Editing an antibody Fv against acylphosphatase

The target is acylphosphatase from Beijerinckiaceae: MSERALHVRVTGRVQGVNYRNFTVTAARGLAVEGWVRNCEDGSVEAALRGPGQALSDLIGIMRKGPPQGQVDDLEVRSADHGAAAEPPRDAYVF

The starting Fv, with heavy and light chains each numbered sequentially: VH: EVQLVQSGAEVKKPGSSVKVSCKASGYTFTDHNMHWVRQAPGQGLEWIGYIDPEDGKTKYAQKFQGRVTLTSDKSTSTAYMELSSLRSEDTAVYYCARALKYSNAFDVWGQGTTVTVSS VL: DIQMTQSPSSLSASVGDRVTITCRASEHVGAALSWYQQKPGKVPKLLIYNTIFEHEGVPSRFSGSGSGTDFTLTISSLQPEDVATYYCQHSWDDRITFGQGTRLEIK

The predicted pose of the binder on its target:
Amino acid sequence: MSERALHVRVTGRVQGVNYRNFTVTAARGLAVEGWVRNCEDGSVEAALRGPGQALSDLIGIMRKGPPQGQVDDLEVRSADHGAAAEPPRDAYVF
Amino acid sequence: EVQLVQSGAEVKKPGSSVKVSCKASGYTFTDHNMHWVRQAPGQGLEWIGYIDPEDGKTKYAQKFQGRVTLTSDKSTSTAYMELSSLRSEDTAVYYCARALKYSNAFDVWGQGTTVTVSS
Amino acid sequence: DIQMTQSPSSLSASVGDRVTITCRASEHVGAALSWYQQKPGKVPKLLIYNTIFEHEGVPSRFSGSGSGTDFTLTISSLQPEDVATYYCQHSWDDRITFGQGTRLEIK
Repeated sequence: MSERALHVRVTGRVQGVNYRNFTVTAARGLAVEGWVRNCEDGSVEAALRGPGQALSDLIGIMRKGPPQGQVDDLEVRSADHGAAAEPPRDAYVF
Repeated sequence: EVQLVQSGAEVKKPGSSVKVSCKASGYTFTDHNMHWVRQAPGQGLEWIGYIDPEDGKTKYAQKFQGRVTLTSDKSTSTAYMELSSLRSEDTAVYYCARALKYSNAFDVWGQGTTVTVSS
Repeated sequence: DIQMTQSPSSLSASVGDRVTITCRASEHVGAALSWYQQKPGKVPKLLIYNTIFEHEGVPSRFSGSGSGTDFTLTISSLQPEDVATYYCQHSWDDRITFGQGTRLEIK
């Protein structure tokens, strides 16, 4: 079990639907560290760090999203481990 | 150890039905969807449908809608697939497979049940 | 339903070769893409899920990549025991579709 770091971008009706708080709650339940924020283009992005199983579980939860939202696409790529520890000022941290 | 143990091989006539069982052990049965997949001789994998054992929700591939019924029994941790109006094209190995809790990747597969449909 | 098309349908390669198998979805499936290995006479085995995550016990020579509609399984250095048929599978929604499979042989 090795830790991985990921960057995730989510598009669709994902702002103004409680998506960031939904993500924070799920991440804390899985002991995944990182942050999530709204982007100016209407997307949501996150940087995540944790065990591969926990990260994959969180991605599955994020793909479904909160009941008020609609996820149209979710992209995942590997990220530098430091990205999850350096949240932007407007990010929700977990 | 997580295991899925399926019922034995079946030989059936066209027009009849078959019911295959899949007994789960080593995990909380209601925490994971159970999927069914078949494989005709020399062919690829074909998804049939799933059941959520917690509430009985099912979804079926369009091809099987109206002919397949998926059920489960929480008390015995057993899932069932019933396929009706059998035809020779239904000759295949039928697998049950457990999905990961938060994704639909299948991490544990039953040993398979061969169903042969012949006149 | 979302259709999954694998390329190539079959291939032969030598031990030590880098092998790539591709999978194309008819619609975006995000990162919800898994790969399975099936050796002759055996049940399928999960290799990769959510595009990039290796399942427990999978050798490090196996890796996955891609997003949206185009996905790749890579074997960095082919071994004799990797002779199998490989399947991709999407799980973007409640409906599942497998690719038609790619049969891999050793020269």

All structures and binding outcomes here are computed predictions, not measurements.

Q: The first trial makes light Ala31Leu in CDR-L1. The starting design has no reliable placement on the target, so the alanine's contacts are unknown. What does a larger side chain do?

A: Predicted affinity falls, and the start remains the working design. Placement is still uncertain, so no contacts explain the result.

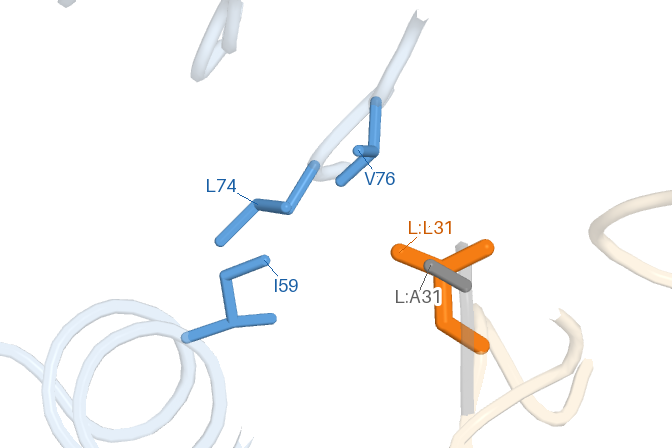
Light Ala31Leu, with the old side chain gray, the new one orange, and target Ile59, Leu74 and Val76 blue. Here and below, any dashes link polar atoms that lie close in one sampled model; only those that persist from model to model count as bonds in the text.

Q: What about light Gly30Val next door, where the glycine's contacts are likewise unknown?

A: Predicted affinity rises sharply, and the edit enters the working design. The Fv now has a defined placement, with valine against target Arg63, Asp73 and Leu74 and its backbone hydrogen-bonded to Arg63. Valine probably adds packing surface while restraining the loop.

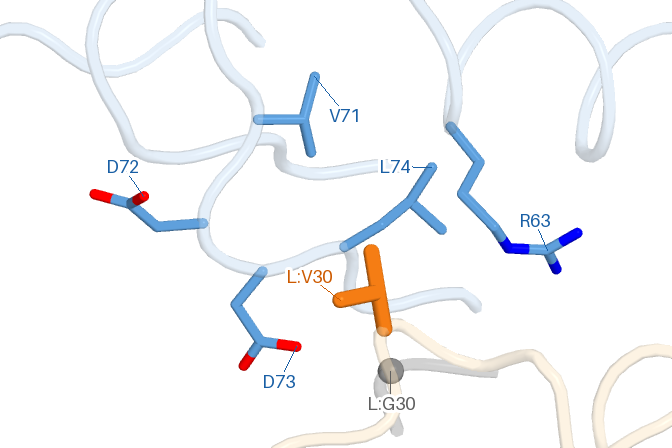
Light Gly30Val with target Arg63, Asp73 and Leu74.

Q: Light Phe53 in CDR-L2 rests against target Leu6 and the helix residues Gly52, Leu55, Ser56 and Ile59. How does light Phe53Thr fare?

A: It is predicted to weaken binding greatly, so phenylalanine stays. The Fv loses its reliable placement, probably because threonine is too small and polar for this largely hydrophobic patch.

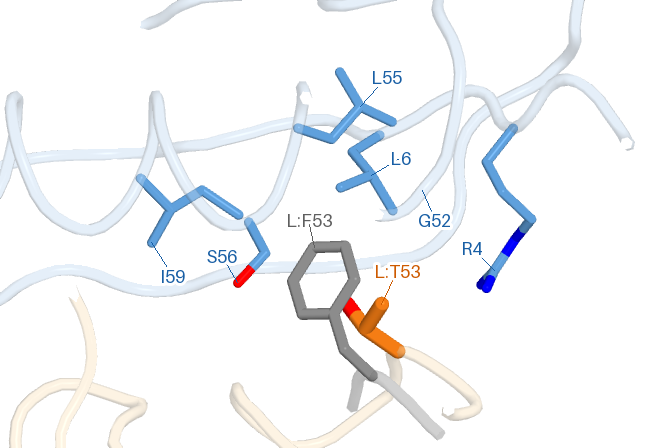
Light Phe53Thr with target Leu6, Leu55, Ser56 and Ile59.

Q: Light Val30 and Ala31 both hydrogen-bond to target Arg63 through their backbones, and the valine also packs against Arg63, Asp73 and Leu74. What follows from light Val30Asn + Ala31Gly?

A: Predicted affinity falls steeply, and both edits are dropped. No dependable complex emerges. Lost nonpolar packing or a looser loop could be responsible.

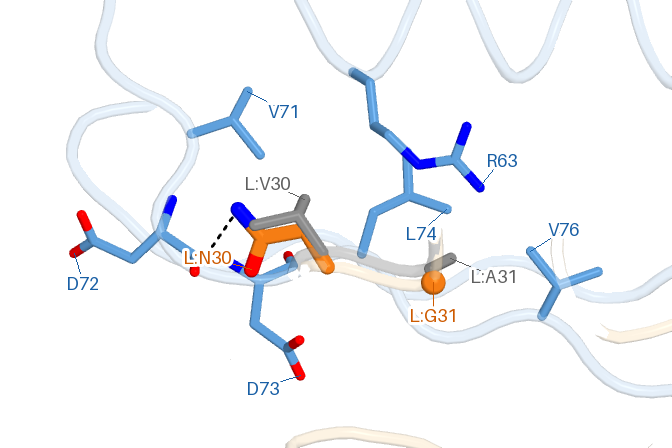
Light Val30Asn + Ala31Gly with target Arg63, Asp73 and Leu74.

Q: Neither heavy Asn104 in CDR-H3 nor light Ile96 in CDR-L3 touches the target consistently. What does heavy Asn104Gly + light Ile96Trp do?

A: The pair is predicted to strengthen binding and joins the working design. The new residues make no lasting target contact either, so contacts do not explain the gain. Either edit might affect loop shape or packing between the chains.

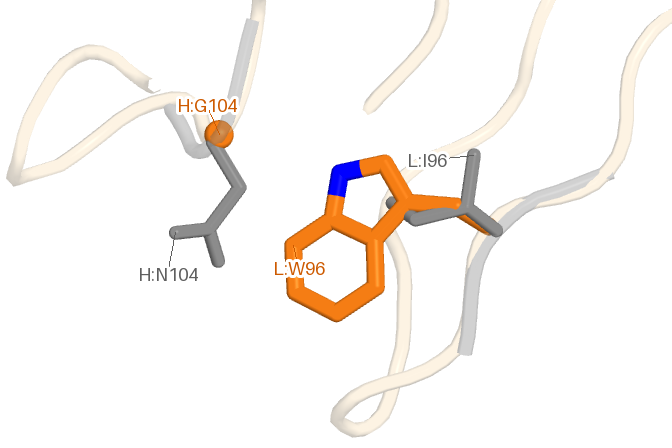
Heavy Asn104Gly + light Ile96Trp, with no target residue near enough to draw.

Q: Light Val30 lies against target Arg63, Asp73 and Leu74, while light Ile52 in CDR-L2 touches target Val76 and bonds through its backbone to Arg4. What happens with light Val30Lys + Ile52Leu?

A: Predicted affinity falls, and neither edit is kept. The backbone bonds survive. Lysine gives up target Leu74 but contacts Asp72 and bonds to its backbone, while leucine adds target Leu6 and Arg77. The original beta-branched side chains may fit better, though the trial cannot separate the edits.

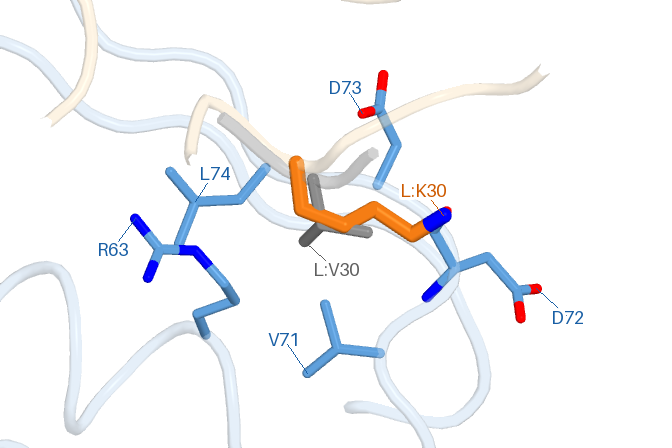
Light Val30Lys with target Arg63, Asp72, Asp73 and Leu74.

Q: In CDR-H3, heavy Tyr102 packs against target Asp57 and Ile61 and makes a backbone bond to Arg63, which heavy Ser103 only grazes. Light Ile52 meets target Arg4 and Val76. How does heavy Tyr102Gly + heavy Ser103Ala + light Ile52Leu fare?

A: It is predicted to weaken binding substantially and is discarded. Glycine only brushes target Gly60 and Arg63, alanine makes no stable contact, and leucine again adds target Leu6 and Arg77. Losing the tyrosine ring is a plausible cause, but is not isolated here.

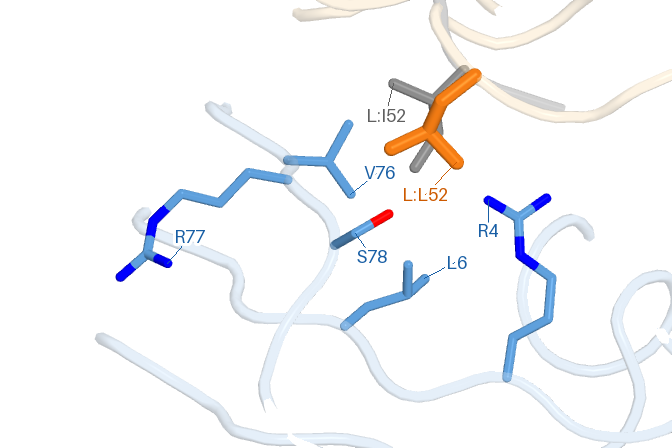
Light Ile52Leu with target Arg4, Leu6, Val76 and Arg77.

Q: Light Tyr49 in the framework touches target Ser56, light Phe53 covers the patch around target Leu6 and Leu55, and light Asp93 in CDR-L3 has no regular target partner. What comes of light Tyr49Thr + Phe53Leu + Asp93Asn?

A: Predicted affinity rises, and the working design takes all three edits. Threonine hydrogen-bonds to target Ser56, leucine packs against target Arg4, Leu6, Leu55 and Ser56, and asparagine finds no steady partner. Elsewhere, heavy Tyr102 gains target Gly60 but loses its bond to Arg63, while light Asn50 and Ile52 gain target Ile59 and Leu6, respectively. Smaller side chains may let CDR-L2 settle closer, though no single edit can be credited.

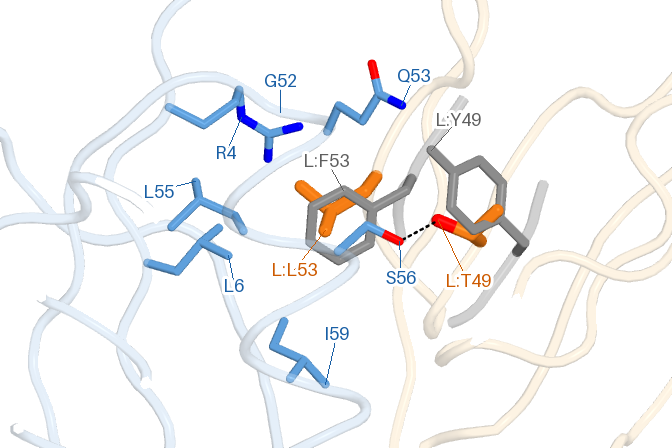
Light Tyr49Thr + Phe53Leu with target Arg4, Leu6, Leu55 and Ser56.

Q: Heavy Tyr102 now lies along the target helix at Asp57, Gly60 and Ile61. What does heavy Tyr102Ile do?

A: Predicted affinity falls sharply, so tyrosine stays. Isoleucine touches the same residues, leaving the loss unexplained by contact partners. A broad, flat ring may cover the helix better near the small glycine.

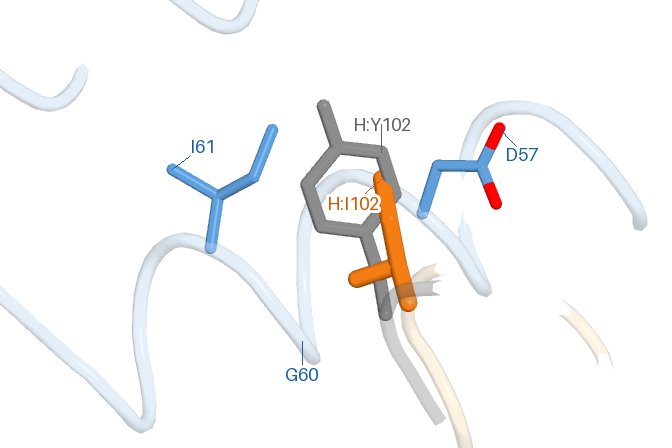
Heavy Tyr102Ile with target Asp57, Gly60 and Ile61.

Q: In CDR-L2, light Asn50 hydrogen-bonds to target Ser56 and Arg63 and touches Ile59, while light Glu54 forms a salt bridge with target Arg4. Heavy Tyr102 covers the helix. What about heavy Tyr102Val + light Asn50Asp + light Glu54Asn?

A: The set is predicted to weaken binding greatly and is dropped. Valine retains only target Asp57, and asparagine scarcely reaches Arg4. Aspartate gains a salt bridge with target Arg63 but loses Ile59 and the bond to the Ser56 backbone. These losses together probably outweigh the new charge pair.

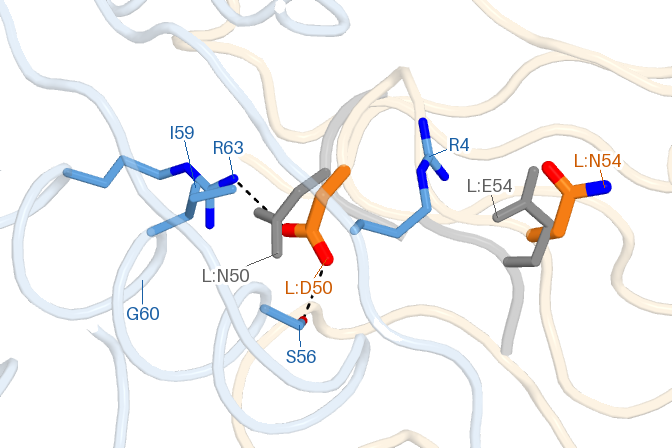
Light Asn50Asp + Glu54Asn with target Arg4, Ser56, Ile59 and Arg63.

Q: Heavy Ser103 skims target Ser56 and Arg63, light Thr49 bonds to target Ser56, and light Leu53 fills the patch around target Leu6 and Leu55. What follows from heavy Ser103Lys + light Thr49Leu + light Leu53Ser?

A: Predicted affinity falls steeply, leaving the working design unchanged. The Fv can no longer be placed reliably. Serine at light 53 echoes the earlier threonine, although the other edits may contribute.

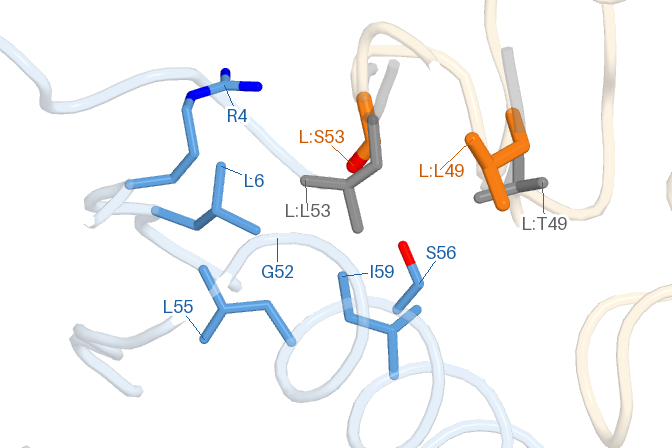
Light Thr49Leu + Leu53Ser with target Arg4, Leu6, Leu55 and Ser56.

Q: Heavy Tyr102 contacts target Asp57, Gly60 and Ile61, light Val30 contacts target Arg63, Asp73 and Leu74, and light Ala31 also meets that leucine. How does heavy Tyr102Gly + light Val30Ser + light Ala31Pro turn out?

A: It is predicted to weaken binding considerably and is not kept. Proline reaches target Ile59, Arg63, Leu74 and Val76, and serine bonds to the Leu74 backbone. However, glycine hardly meets the helix, and the packing by light His28, Val30 and Ala32 is gone. The new contacts apparently cannot compensate.

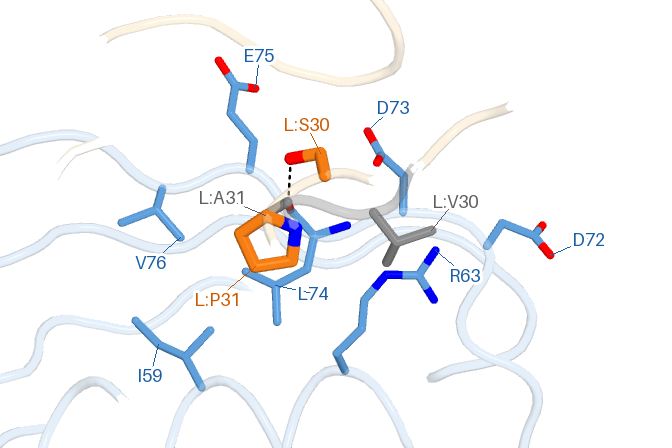
Light Val30Ser + Ala31Pro with target Ile59, Arg63, Leu74 and Val76.

Q: Light Ala32 in CDR-L1 sits against target Arg63. What does light Ala32Phe do?

A: Predicted affinity falls sharply, and alanine stays. The ring contacts target Ile59, Gly60 and Arg63, but light Val30 loses its hold on that arginine, and light Asn50 loses its bond to the target Ser56 backbone. The added bulk probably displaces its neighbors.

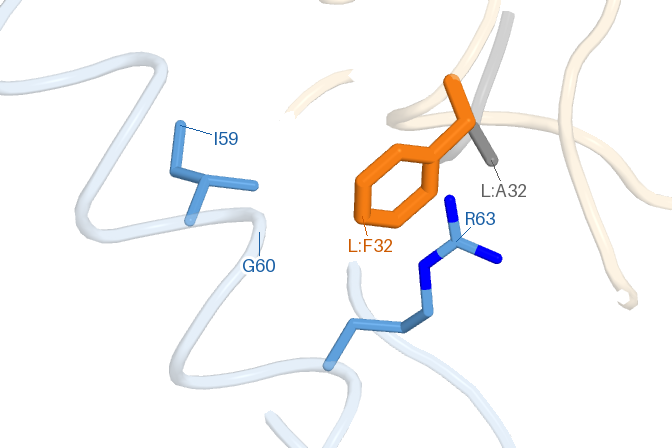
Light Ala32Phe with target Ile59, Gly60 and Arg63.

Q: Light Ile52 now spans the target strand residues Leu6, Val76, Arg77 and Ser78, with its backbone bonded to Arg4. What happens with light Ile52Ser?

A: The edit is predicted to weaken binding greatly, so isoleucine remains. Serine hydrogen-bonds to the target Val76 backbone but loses the packing and the Arg4 bond. A polar contact seems a poor substitute for covering this nonpolar surface.

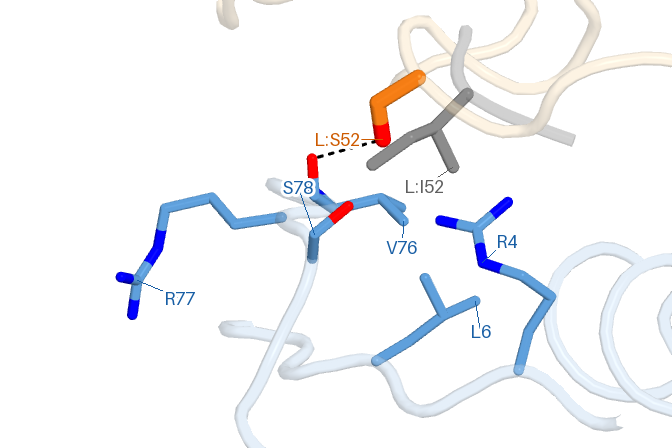
Light Ile52Ser with target Arg4, Leu6, Val76, Arg77 and Ser78.

Q: Light Leu53 nestles against target Arg4, Leu6, Leu55 and Ser56. How does light Leu53His fare?

A: Predicted affinity falls steeply, and leucine is retained. Histidine touches only target Ser56, and light Thr49 loses its bond to that serine. Since phenylalanine is accommodated here, polarity is a likelier cause than ring size.

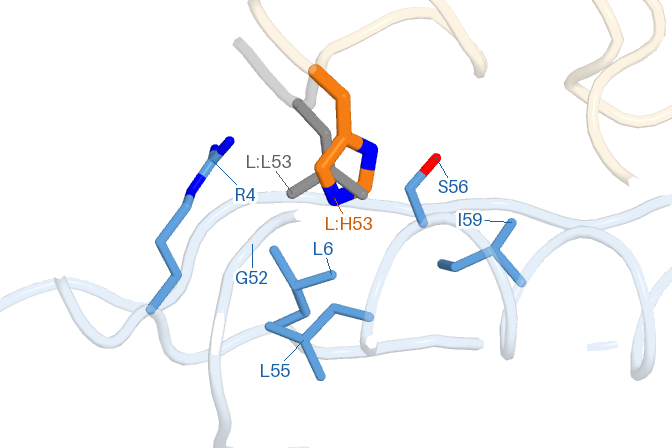
Light Leu53His with target Arg4, Leu6, Leu55 and Ser56.

The best design overall carries heavy Asn104Gly and light Gly30Val + Tyr49Thr + Phe53Leu + Asp93Asn + Ile96Trp. Its predicted affinity is far above the start's, and its interface is modelled with confidence.

Its sequence: VH: EVQLVQSGAEVKKPGSSVKVSCKASGYTFTDHNMHWVRQAPGQGLEWIGYIDPEDGKTKYAQKFQGRVTLTSDKSTSTAYMELSSLRSEDTAVYYCARALKYSGAFDVWGQGTTVTVSS VL: DIQMTQSPSSLSASVGDRVTITCRASEHVVAALSWYQQKPGKVPKLLITNTILEHEGVPSRFSGSGSGTDFTLTISSLQPEDVATYYCQHSWNDRWTFGQGTRLEIK

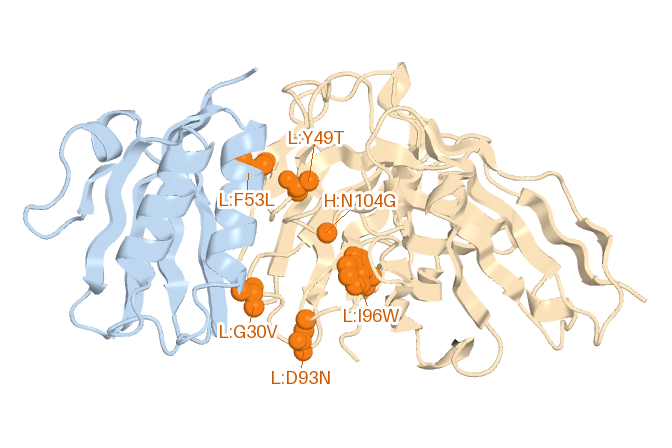
The whole final complex, with the target pale blue, the binder pale orange, and side chains that differ from the start as orange spheres.

The predictions favor an interface carried by CDR-L1, CDR-L2 and heavy Tyr102. Single edits support valine at light 30 against target Arg63 and Leu74, a small residue at light 32, isoleucine at light 52 on the target's strands, a sizeable hydrophobic side chain at light 53, and tyrosine at heavy 102 along the target's helix.

Around this core, the modelled polar contacts join light His28 to target Asp73, light Thr49 to target Ser56, light Asn50 to target Ser56 and Arg63, and light Glu54 to target Arg4, though none is tested alone. Heavy Gly104 and light Trp96 are favored as a pair despite lacking steady target contact.

The predictions disfavor polar side chains at light 52 and 53, bulk at light 32, and removal of the ring at heavy 102. New contacts are not expected to help when they come at the cost of this core packing.